# Mutating a minibinder against a PadR-family protein

The target is a bacterial transcription regulator PadR N-terminal domain-containing protein.

Target sequence: MEDNSGHLKKFQKELSAGTVSLVLLAVLAQSRQPMYGYQIAKRLEEVGEGVLAGKQSALYPVLRNLEGAGLLASEVEPSISGPPRRYYRITKQGREVLRDWVDAWSATRDSVDAVLQGGV

Starting binder: GREEELKKLLEEFRDWLENNPEAKAYGEDILKDEDNRNQFLFDAKALLEAKDKSPEALKDAIESAEDSMSSDEAVAILERFVNQ

The predicted pose of the binder on its target:
Amino acid sequence: MEDNSGHLKKFQKELSAGTVSLVLLAVLAQSRQPMYGYQIAKRLEEVGEGVLAGKQSALYPVLRNLEGAGLLASEVEPSISGPPRRYYRITKQGREVLRDWVDAWSATRDSVDAVLQGGV
Amino acid sequence: GREEELKKLLEEFRDWLENNPEAKAYGEDILKDEDNRNQFLFDAKALLEAKDKSPEALKDAIESAEDSMSSDEAVAILERFVNQ
Repeated sequence: MEDNSGHLKKFQKELSAGTVSLVLLAVLAQSRQPMYGYQIAKRLEEVGEGVLAGKQSALYPVLRNLEGAGLLASEVEPSISGPPRRYYRITKQGREVLRDWVDAWSATRDSVDAVLQGGV
Repeated sequence: GREEELKKLLEEFRDWLENNPEAKAYGEDILKDEDNRNQFLFDAKALLEAKDKSPEALKDAIESAEDSMSSDEAVAILERFVNQ
């Protein structure tokens, strides 16, 4: 029987899975410049622990999914030495979707908080 | 944290380059630019995490690194380093 830390990790992973696309779109929408993978991960870490569930490998599937849906776009840019880097930016459609997702998140947050204020 | 893990991984990669002279010249070019160094090591960590999960996860991570760097040589060095 696992201790209570296993239950917490599972819950945090589920929260991450349900919120990471929202946070990632928001981070890119707030940026004045396109960002490459390491920069995105670093920014996500600065906004809060658990967004990627502590795994760097979780970033690229999310980016690929959002780009496939047309909410992000990317371009490869050359560098002075070594390999080029892929940079991501939010699209116009991504910004429109983000507004809807922020509203949906606000409603979800309010509903959860209302229940939790009843005492646990 | 992540920064400490990437610093440890950097030391491991430098040691690996000393033992793999055919990769050393390009490997050092990757490390010259801070952005390339950080991106390369970030991708290396992602591959290591995926390798611990499953062969399917590793295949996906390699494809992501190919997209991220768009460089056959960089990805070849990355795969050899991760699979040492």

All structures and binding effects described here come from computational prediction, with no laboratory measurement behind them.

## 1. Phe42Gln and Ser68Glu

Binder Phe42, in helix 3, nestles among target Gly37, Tyr38, Ala41, Gln56, Leu59 and Tyr60. Binder Ser68, in helix 4, hydrogen-bonds to target Tyr60 and pairs backbones with target Arg86. Where both mutations are made, predicted affinity falls sharply, so the starting design remains the running best.

The candidate cannot be placed reliably on the target. Losing a well-packed aromatic ring is a plausible cause, as is crowding in a glutamate.

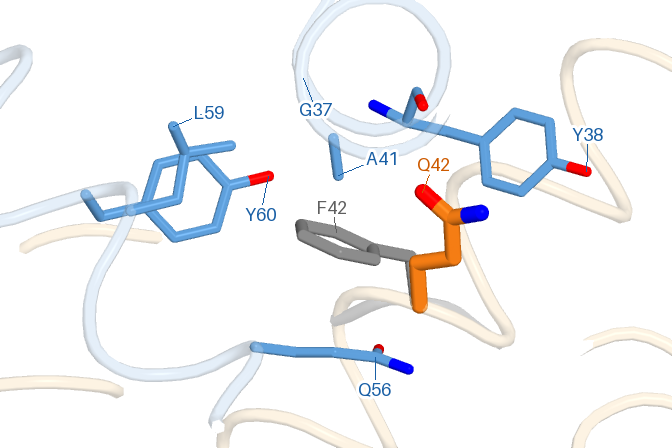
Phe42Gln, overlaid on the earlier pose near target Tyr38, Gln56 and Tyr60, with the old side chain gray, the new one orange and target residues blue. Each close-up shows one of several predicted models, with close polar atoms joined by dashes; the description keeps to bonds found in a majority of the models.

## 2. Glu3Asp and Asn36Asp

Binder Glu3, in helix 1, has no consistent contact, while Asn36, in helix 3, hydrogen-bonds to target Ser79, Arg85 and the Ser81 backbone. Against the running best, the predicted binding advantage goes to the candidate, and both mutations carry forward.

Binder Asp36 keeps the bond to target Ser79, switches to the target's Gly82 backbone and forms a salt bridge with its Arg85. Binder Asp3 only grazes target Tyr38. The new charge pair is the likelier explanation, though neither mutation is tested alone.

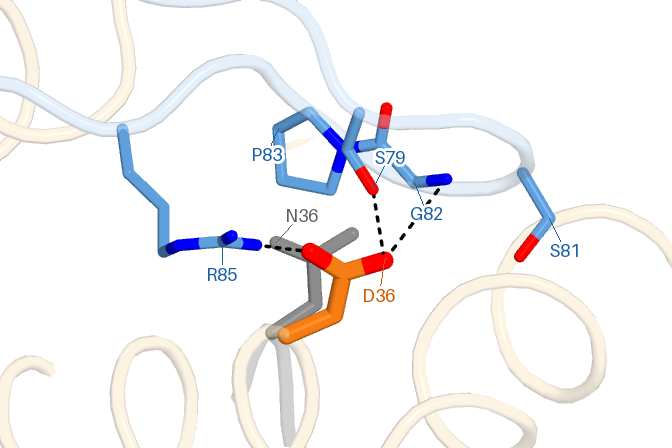
Asn36Asp beside target Ser79, Ser81, Gly82 and Arg85.

## 3. Met69Trp and Ser71Gly

Binder Met69, in helix 4, and Ser71, in the following loop, both rest against target Pro83. Relative to the running best, the pair greatly weakens the predicted association and is dropped.

No dependable binding arrangement emerges. Tryptophan may be too bulky here, or glycine may loosen the loop.

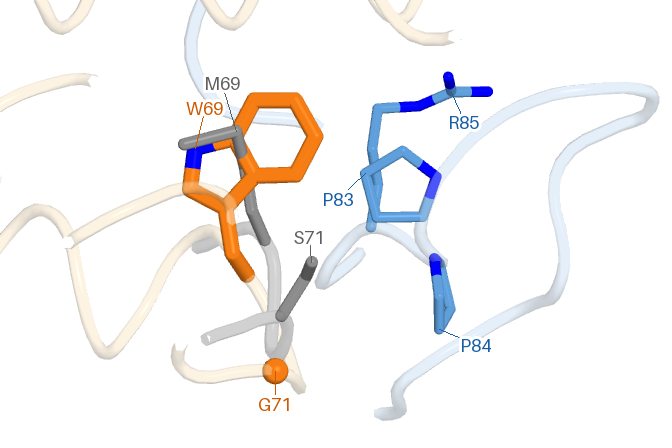
Met69Trp and Ser71Gly near target Pro83, Pro84 and Arg85.

## 4. Asn38Phe

Binder Asn38, in helix 3, lies against target Tyr38. With phenylalanine there, computed affinity drops steeply, so asparagine stays.

The ring still meets target Tyr38, but binder Asp35, Gln39 and Ser71 lose contacts with target Arg85, Gly37 and Pro83, respectively. This suggests that the current binder shifts to accommodate it.

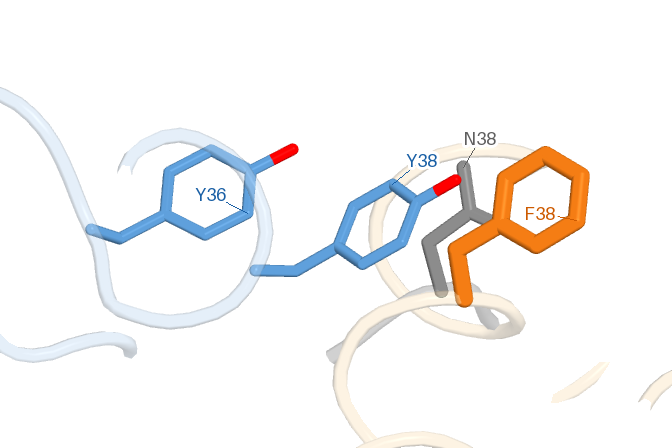
Asn38Phe with target Tyr36 and Tyr38.

## 5. Asn38Ile

The same binder asparagine, next to target Tyr38, now becomes isoleucine. In predicted binding, the running best holds a large advantage and is kept.

The modelled complex is too uncertain for contacts to explain this. A beta-branched side chain may sit poorly in this helix.

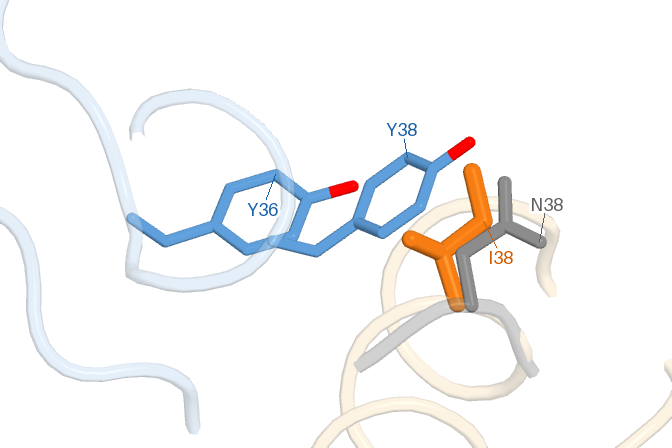
Asn38Ile, overlaid on the earlier pose, with target Tyr36 and Tyr38.

## 6. Asn38Asp and Met69Trp

Binder Asn38 touches target Tyr38, and binder Met69 touches target Pro83. Compared with the running best, mutating both makes the predicted association much weaker, and neither is retained.

Again, the binder's placement is uncertain. Aspartate adds charge at nearly the same size and tryptophan adds bulk, so either could be responsible.

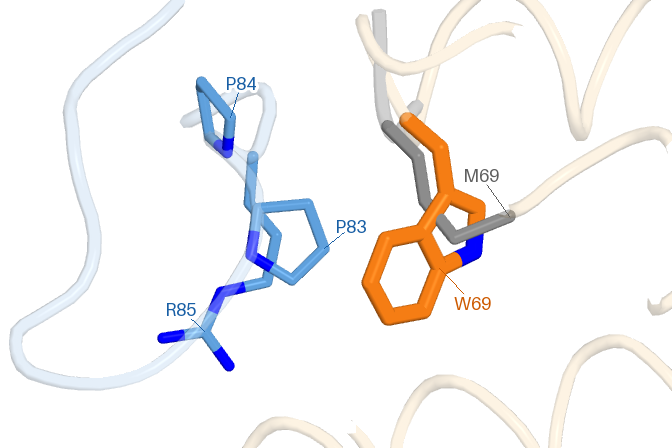
Met69Trp near target Pro83, Pro84 and Arg85.

## 7. Arg2Leu

Binder Arg2, in helix 1, contacts target Ala41 and Gln56 and forms a salt bridge with target Glu45. Where leucine replaces it, predicted affinity climbs, giving a new running best.

Binder Leu2 settles against target Tyr38, Ala41, Lys42 and Gln56, and its backbone hydrogen-bonds to target Glu45. Binder Asp3 also gains a salt bridge with target Lys42. Nonpolar packing and the neighboring charge pair apparently outweigh the lost bridge.

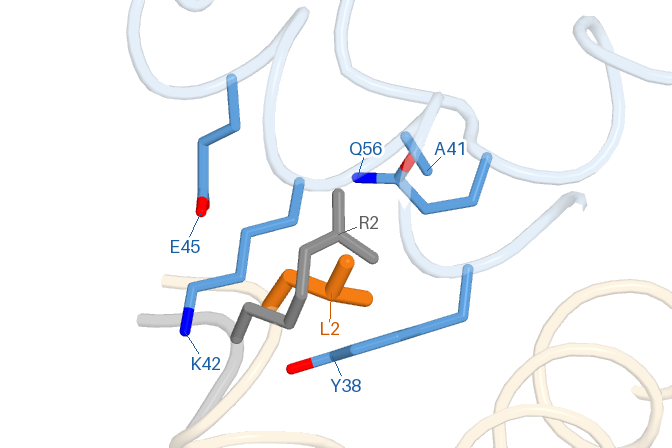
Arg2Leu among target Tyr38, Ala41, Lys42, Glu45 and Gln56.

## 8. Asp36Asn and Met69Trp

Binder Asp36 engages target Ser79, Gly82 and Arg85, while binder Met69 leans on target Pro83. Set against this candidate, the running best has the predicted binding advantage and stays.

Binder Asn36 hydrogen-bonds to target Arg85 and the backbones of target Ser81 and Pro83, and binder Trp69 contacts target Pro83 and Arg85. Binder Ser68 loses its bond to target Tyr60. Neutralizing position 36 may hurt, even though binder Asp35 takes up a salt bridge with target Arg85, but tryptophan is also a suspect.

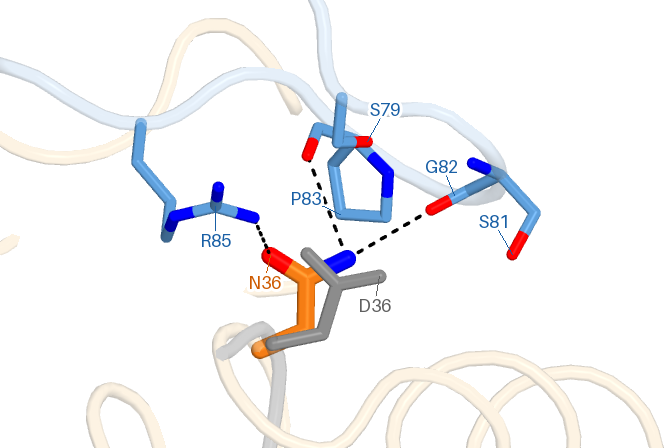
Asp36Asn beside target Ser79, Ser81, Pro83 and Arg85.

## 9. Ser64Asp

Binder Ser64, in helix 4, touches target Tyr60 and hydrogen-bonds to target Arg64. Relative to the running best, aspartate severely weakens the modelled association and is discarded.

Instead of pairing with that arginine, binder Asp64 contacts target Lys55, while binder Lys45, Ala46 and Glu49 lose packing along target residues 55–57. The binder appears to have been displaced.

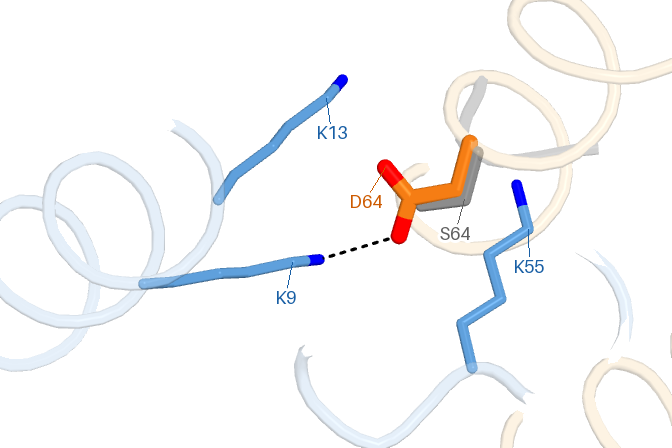
Ser64Asp, with the old binder overlaid on the new pose, near target Lys9, Lys13 and Lys55.

## 10. Gly1Ser and Ala46Leu

The binder's N-terminal Gly1 brushes target Glu45, and its Ala46, in helix 3, touches target Ser57. With both mutations, expected affinity rises, and this becomes the running best.

Binder Ser1 remains peripheral, whereas Leu46 reaches target Gln56 and Tyr60. Binder Leu2 and Lys45 stop packing against target Gln56, and binder Gln39 loses its bond to target Gly37. Leucine's larger nonpolar surface plausibly drives the gain, although its effect is not isolated.

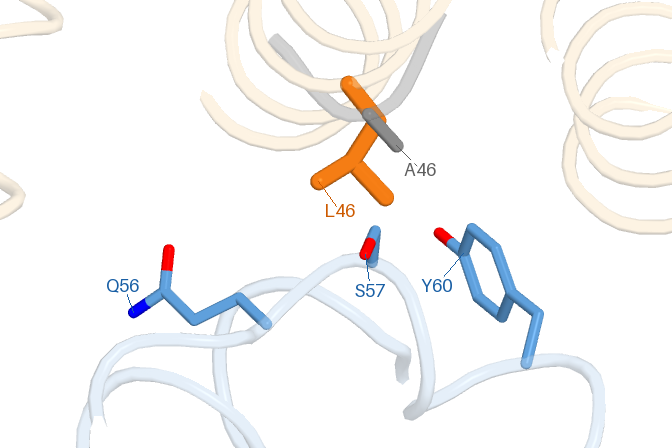
Ala46Leu with target Gln56, Ser57 and Tyr60.

## 11. Glu66Val and Ser68Ala

In binder helix 4, Glu66 makes no lasting contact, while Ser68 hydrogen-bonds to target Tyr60 and Arg86. Candidate and running best tie in predicted binding, so nothing carries forward.

Binder Val66 stays out of the interface. Ala68 loses the hydroxyl's bond but still touches target Tyr60 and pairs backbones with target Arg86, suggesting that the hydroxyl is dispensable.

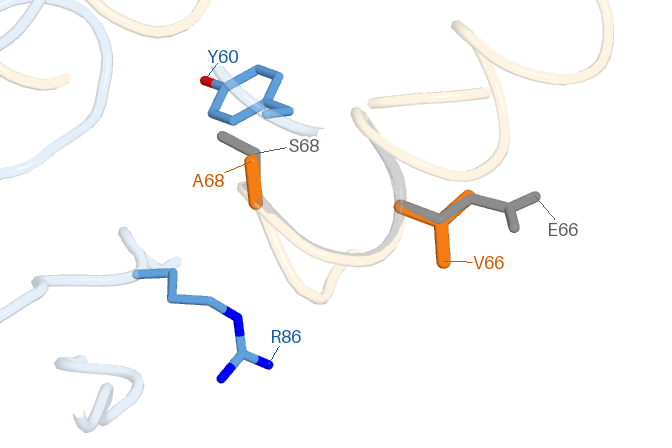
Ser68Ala and Glu66Val with target Tyr60 and Arg86.

## 12. Leu46Ala and Met69Trp

Binder Leu46 lies against target Gln56 and Tyr60, and binder Met69 against target Pro83. Relative to the running best, these mutations greatly weaken the computed association, and both are dropped.

Binder Ala46 returns to target Ser57, and binder Trp69 stays on target Pro83. Binder Ser64 no longer touches target Tyr60, and binder Ser68 loses its bond to it. Poorer coverage of that tyrosine may explain the decline, with either mutation contributing.

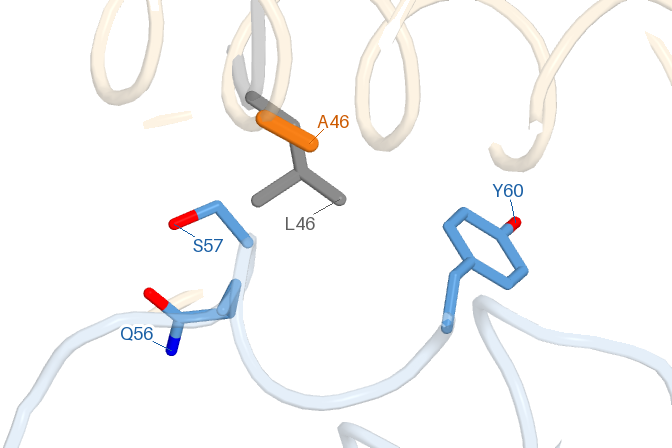
Leu46Ala with target Gln56, Ser57 and Tyr60.

## 13. Asp29Ser and Ser70Val

Binder Asp29, in helix 2, touches target Ser81 and offers it a backbone hydrogen bond. Binder Ser70, in a loop, meets target Val76 and Pro84. Where both are mutated, predicted affinity is about the same, and the running best stands.

Binder Ser29 bonds to the backbone of target Ser81, while binder Val70 keeps only target Val76. Both sites retain a partner, which may be why little changes.

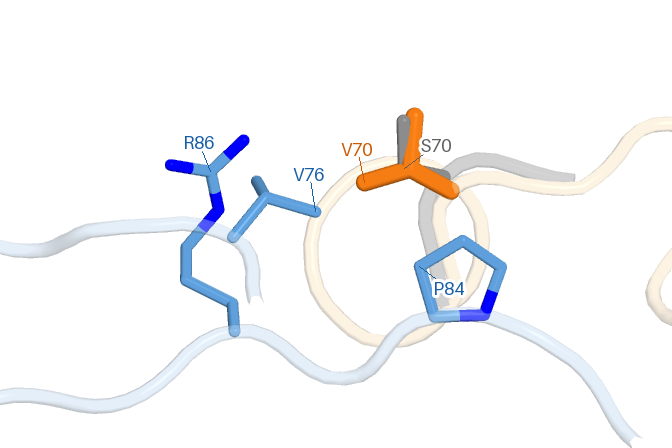
Ser70Val near target Val76, Pro84 and Arg86.

## 14. Lys32Ser and Ser64Asp

Binder Lys32, in helix 2, skims target Ser81, and binder Ser64 rests on target Tyr60. Predicted binding is level with the running best, which is retained.

Binder Ser32 remains marginal. This time Asp64 keeps target Tyr60 and forms a salt bridge with target Arg64, without a net benefit. The contrast with candidate 9 could reflect Leu46 steadying the binder, or the other sequence differences.

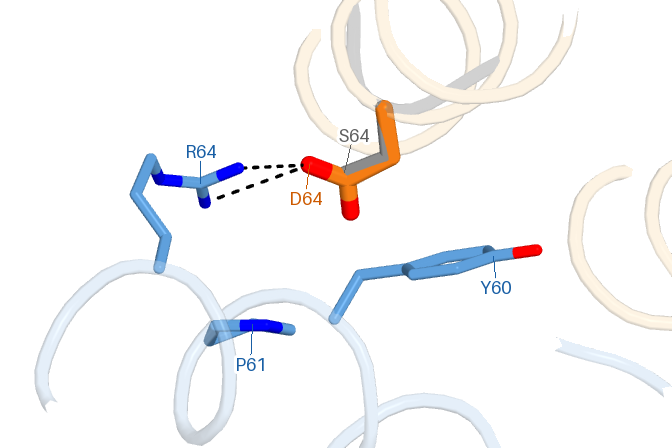
Ser64Asp beside target Tyr60, Pro61 and Arg64.

## 15. Asp33Trp

Binder Asp33, in the loop before helix 3, forms a salt bridge with target Arg85. Relative to the running best, tryptophan leaves the predicted association essentially unchanged and is not adopted.

Binder Trp33 hydrogen-bonds to target Ser81 instead. The lost bridge is probably expendable because binder Asp36 also pairs with that arginine.

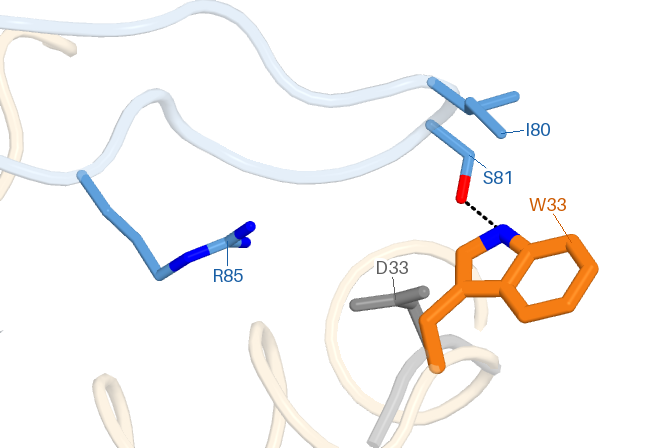
Asp33Trp near target Ile80, Ser81 and Arg85.

## 16. Asp29Ser and Asn38Phe

Binder Asp29 contacts target Ser81, and binder Asn38 contacts target Tyr38. With both replaced, modelled affinity is roughly preserved, and the running best stays.

Both new residues keep those partners, and binder Gln39 gains bonds to the backbones of target Gly37 and Tyr38. Given candidate 4, phenylalanine's cost seems to depend on context: Ser29 or the mutations adopted since may help the binder accommodate it.

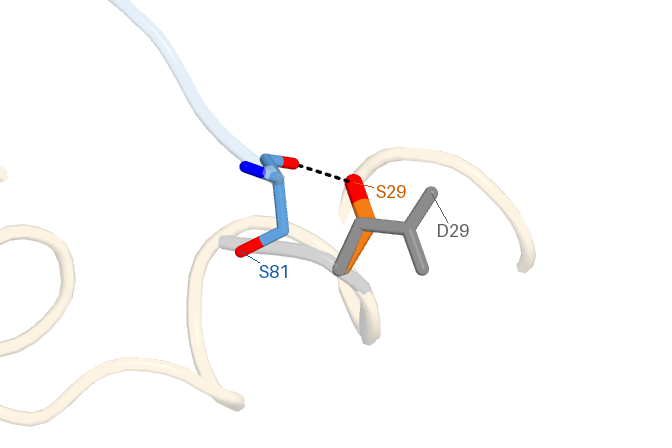
Asp29Ser beside target Ser81.

## 17. Leu6Phe and Gln39Asn

Binder Leu6, in helix 1, touches target Tyr38. Binder Gln39, in helix 3, contacts target Tyr36 and Arg85 and hydrogen-bonds to target Tyr60. Against the running best, predicted binding is a tie, so neither mutation is kept.

Binder Phe6 still meets target Tyr38, though binder Asp3 loses its bond there. The shorter Asn39 keeps its packing but no longer reaches target Tyr60. The retained packing may be enough.

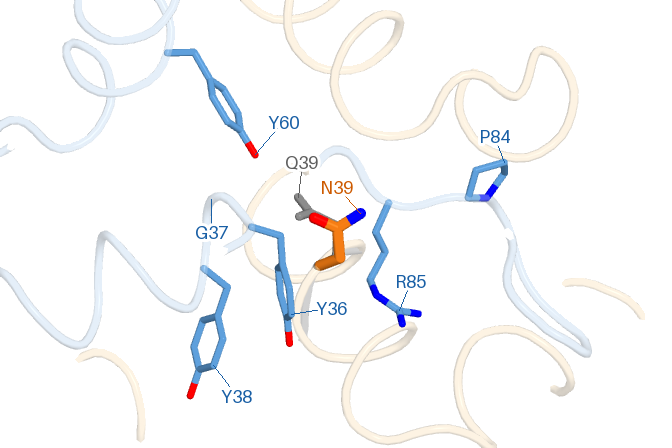
Gln39Asn among target Tyr36, Tyr38, Tyr60 and Arg85.

## What this target wants from a binder

The overall best is candidate 10, carrying Gly1Ser, Arg2Leu, Glu3Asp, Asn36Asp and Ala46Leu. It is predicted to bind far better than the start, with a confidently modelled interface.

Final binder: SLDEELKKLLEEFRDWLENNPEAKAYGEDILKDEDDRNQFLFDAKLLLEAKDKSPEALKDAIESAEDSMSSDEAVAILERFVNQ

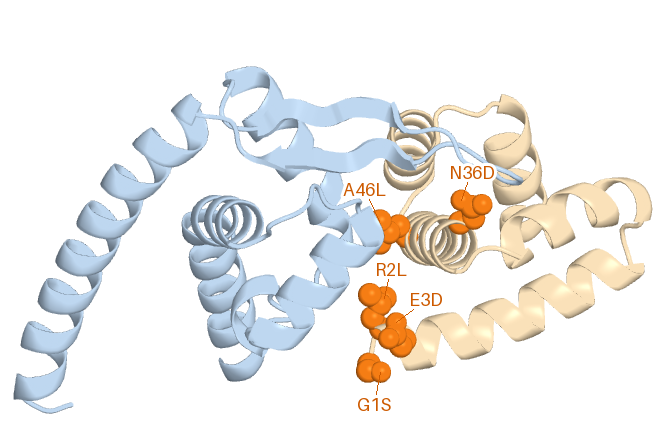
The final complex, with the target pale blue, the binder pale orange and side chains that differ from the start as orange spheres.

The predictions favor nonpolar coverage around target Tyr38 and Tyr60, supplied by binder Leu2, Phe42 and Leu46. They also favor aspartates at binder positions 3 and 36, facing target Lys42 and Arg85. Of these, only Leu2 is supported by a mutation made alone.

At binder position 68, a small serine or alanine preserves the backbone pairing with target Arg86. Methionine is the safer choice at binder position 69, against target Pro83: every candidate with Trp69 has weaker predicted binding, though each carries another mutation. Binder positions 29, 33 and 70 appear tolerant.

The predictions argue against combining Phe42Gln with Ser68Glu, and for keeping binder Asn38 and Ser64, where candidates with replacements tie at best and otherwise fall far behind.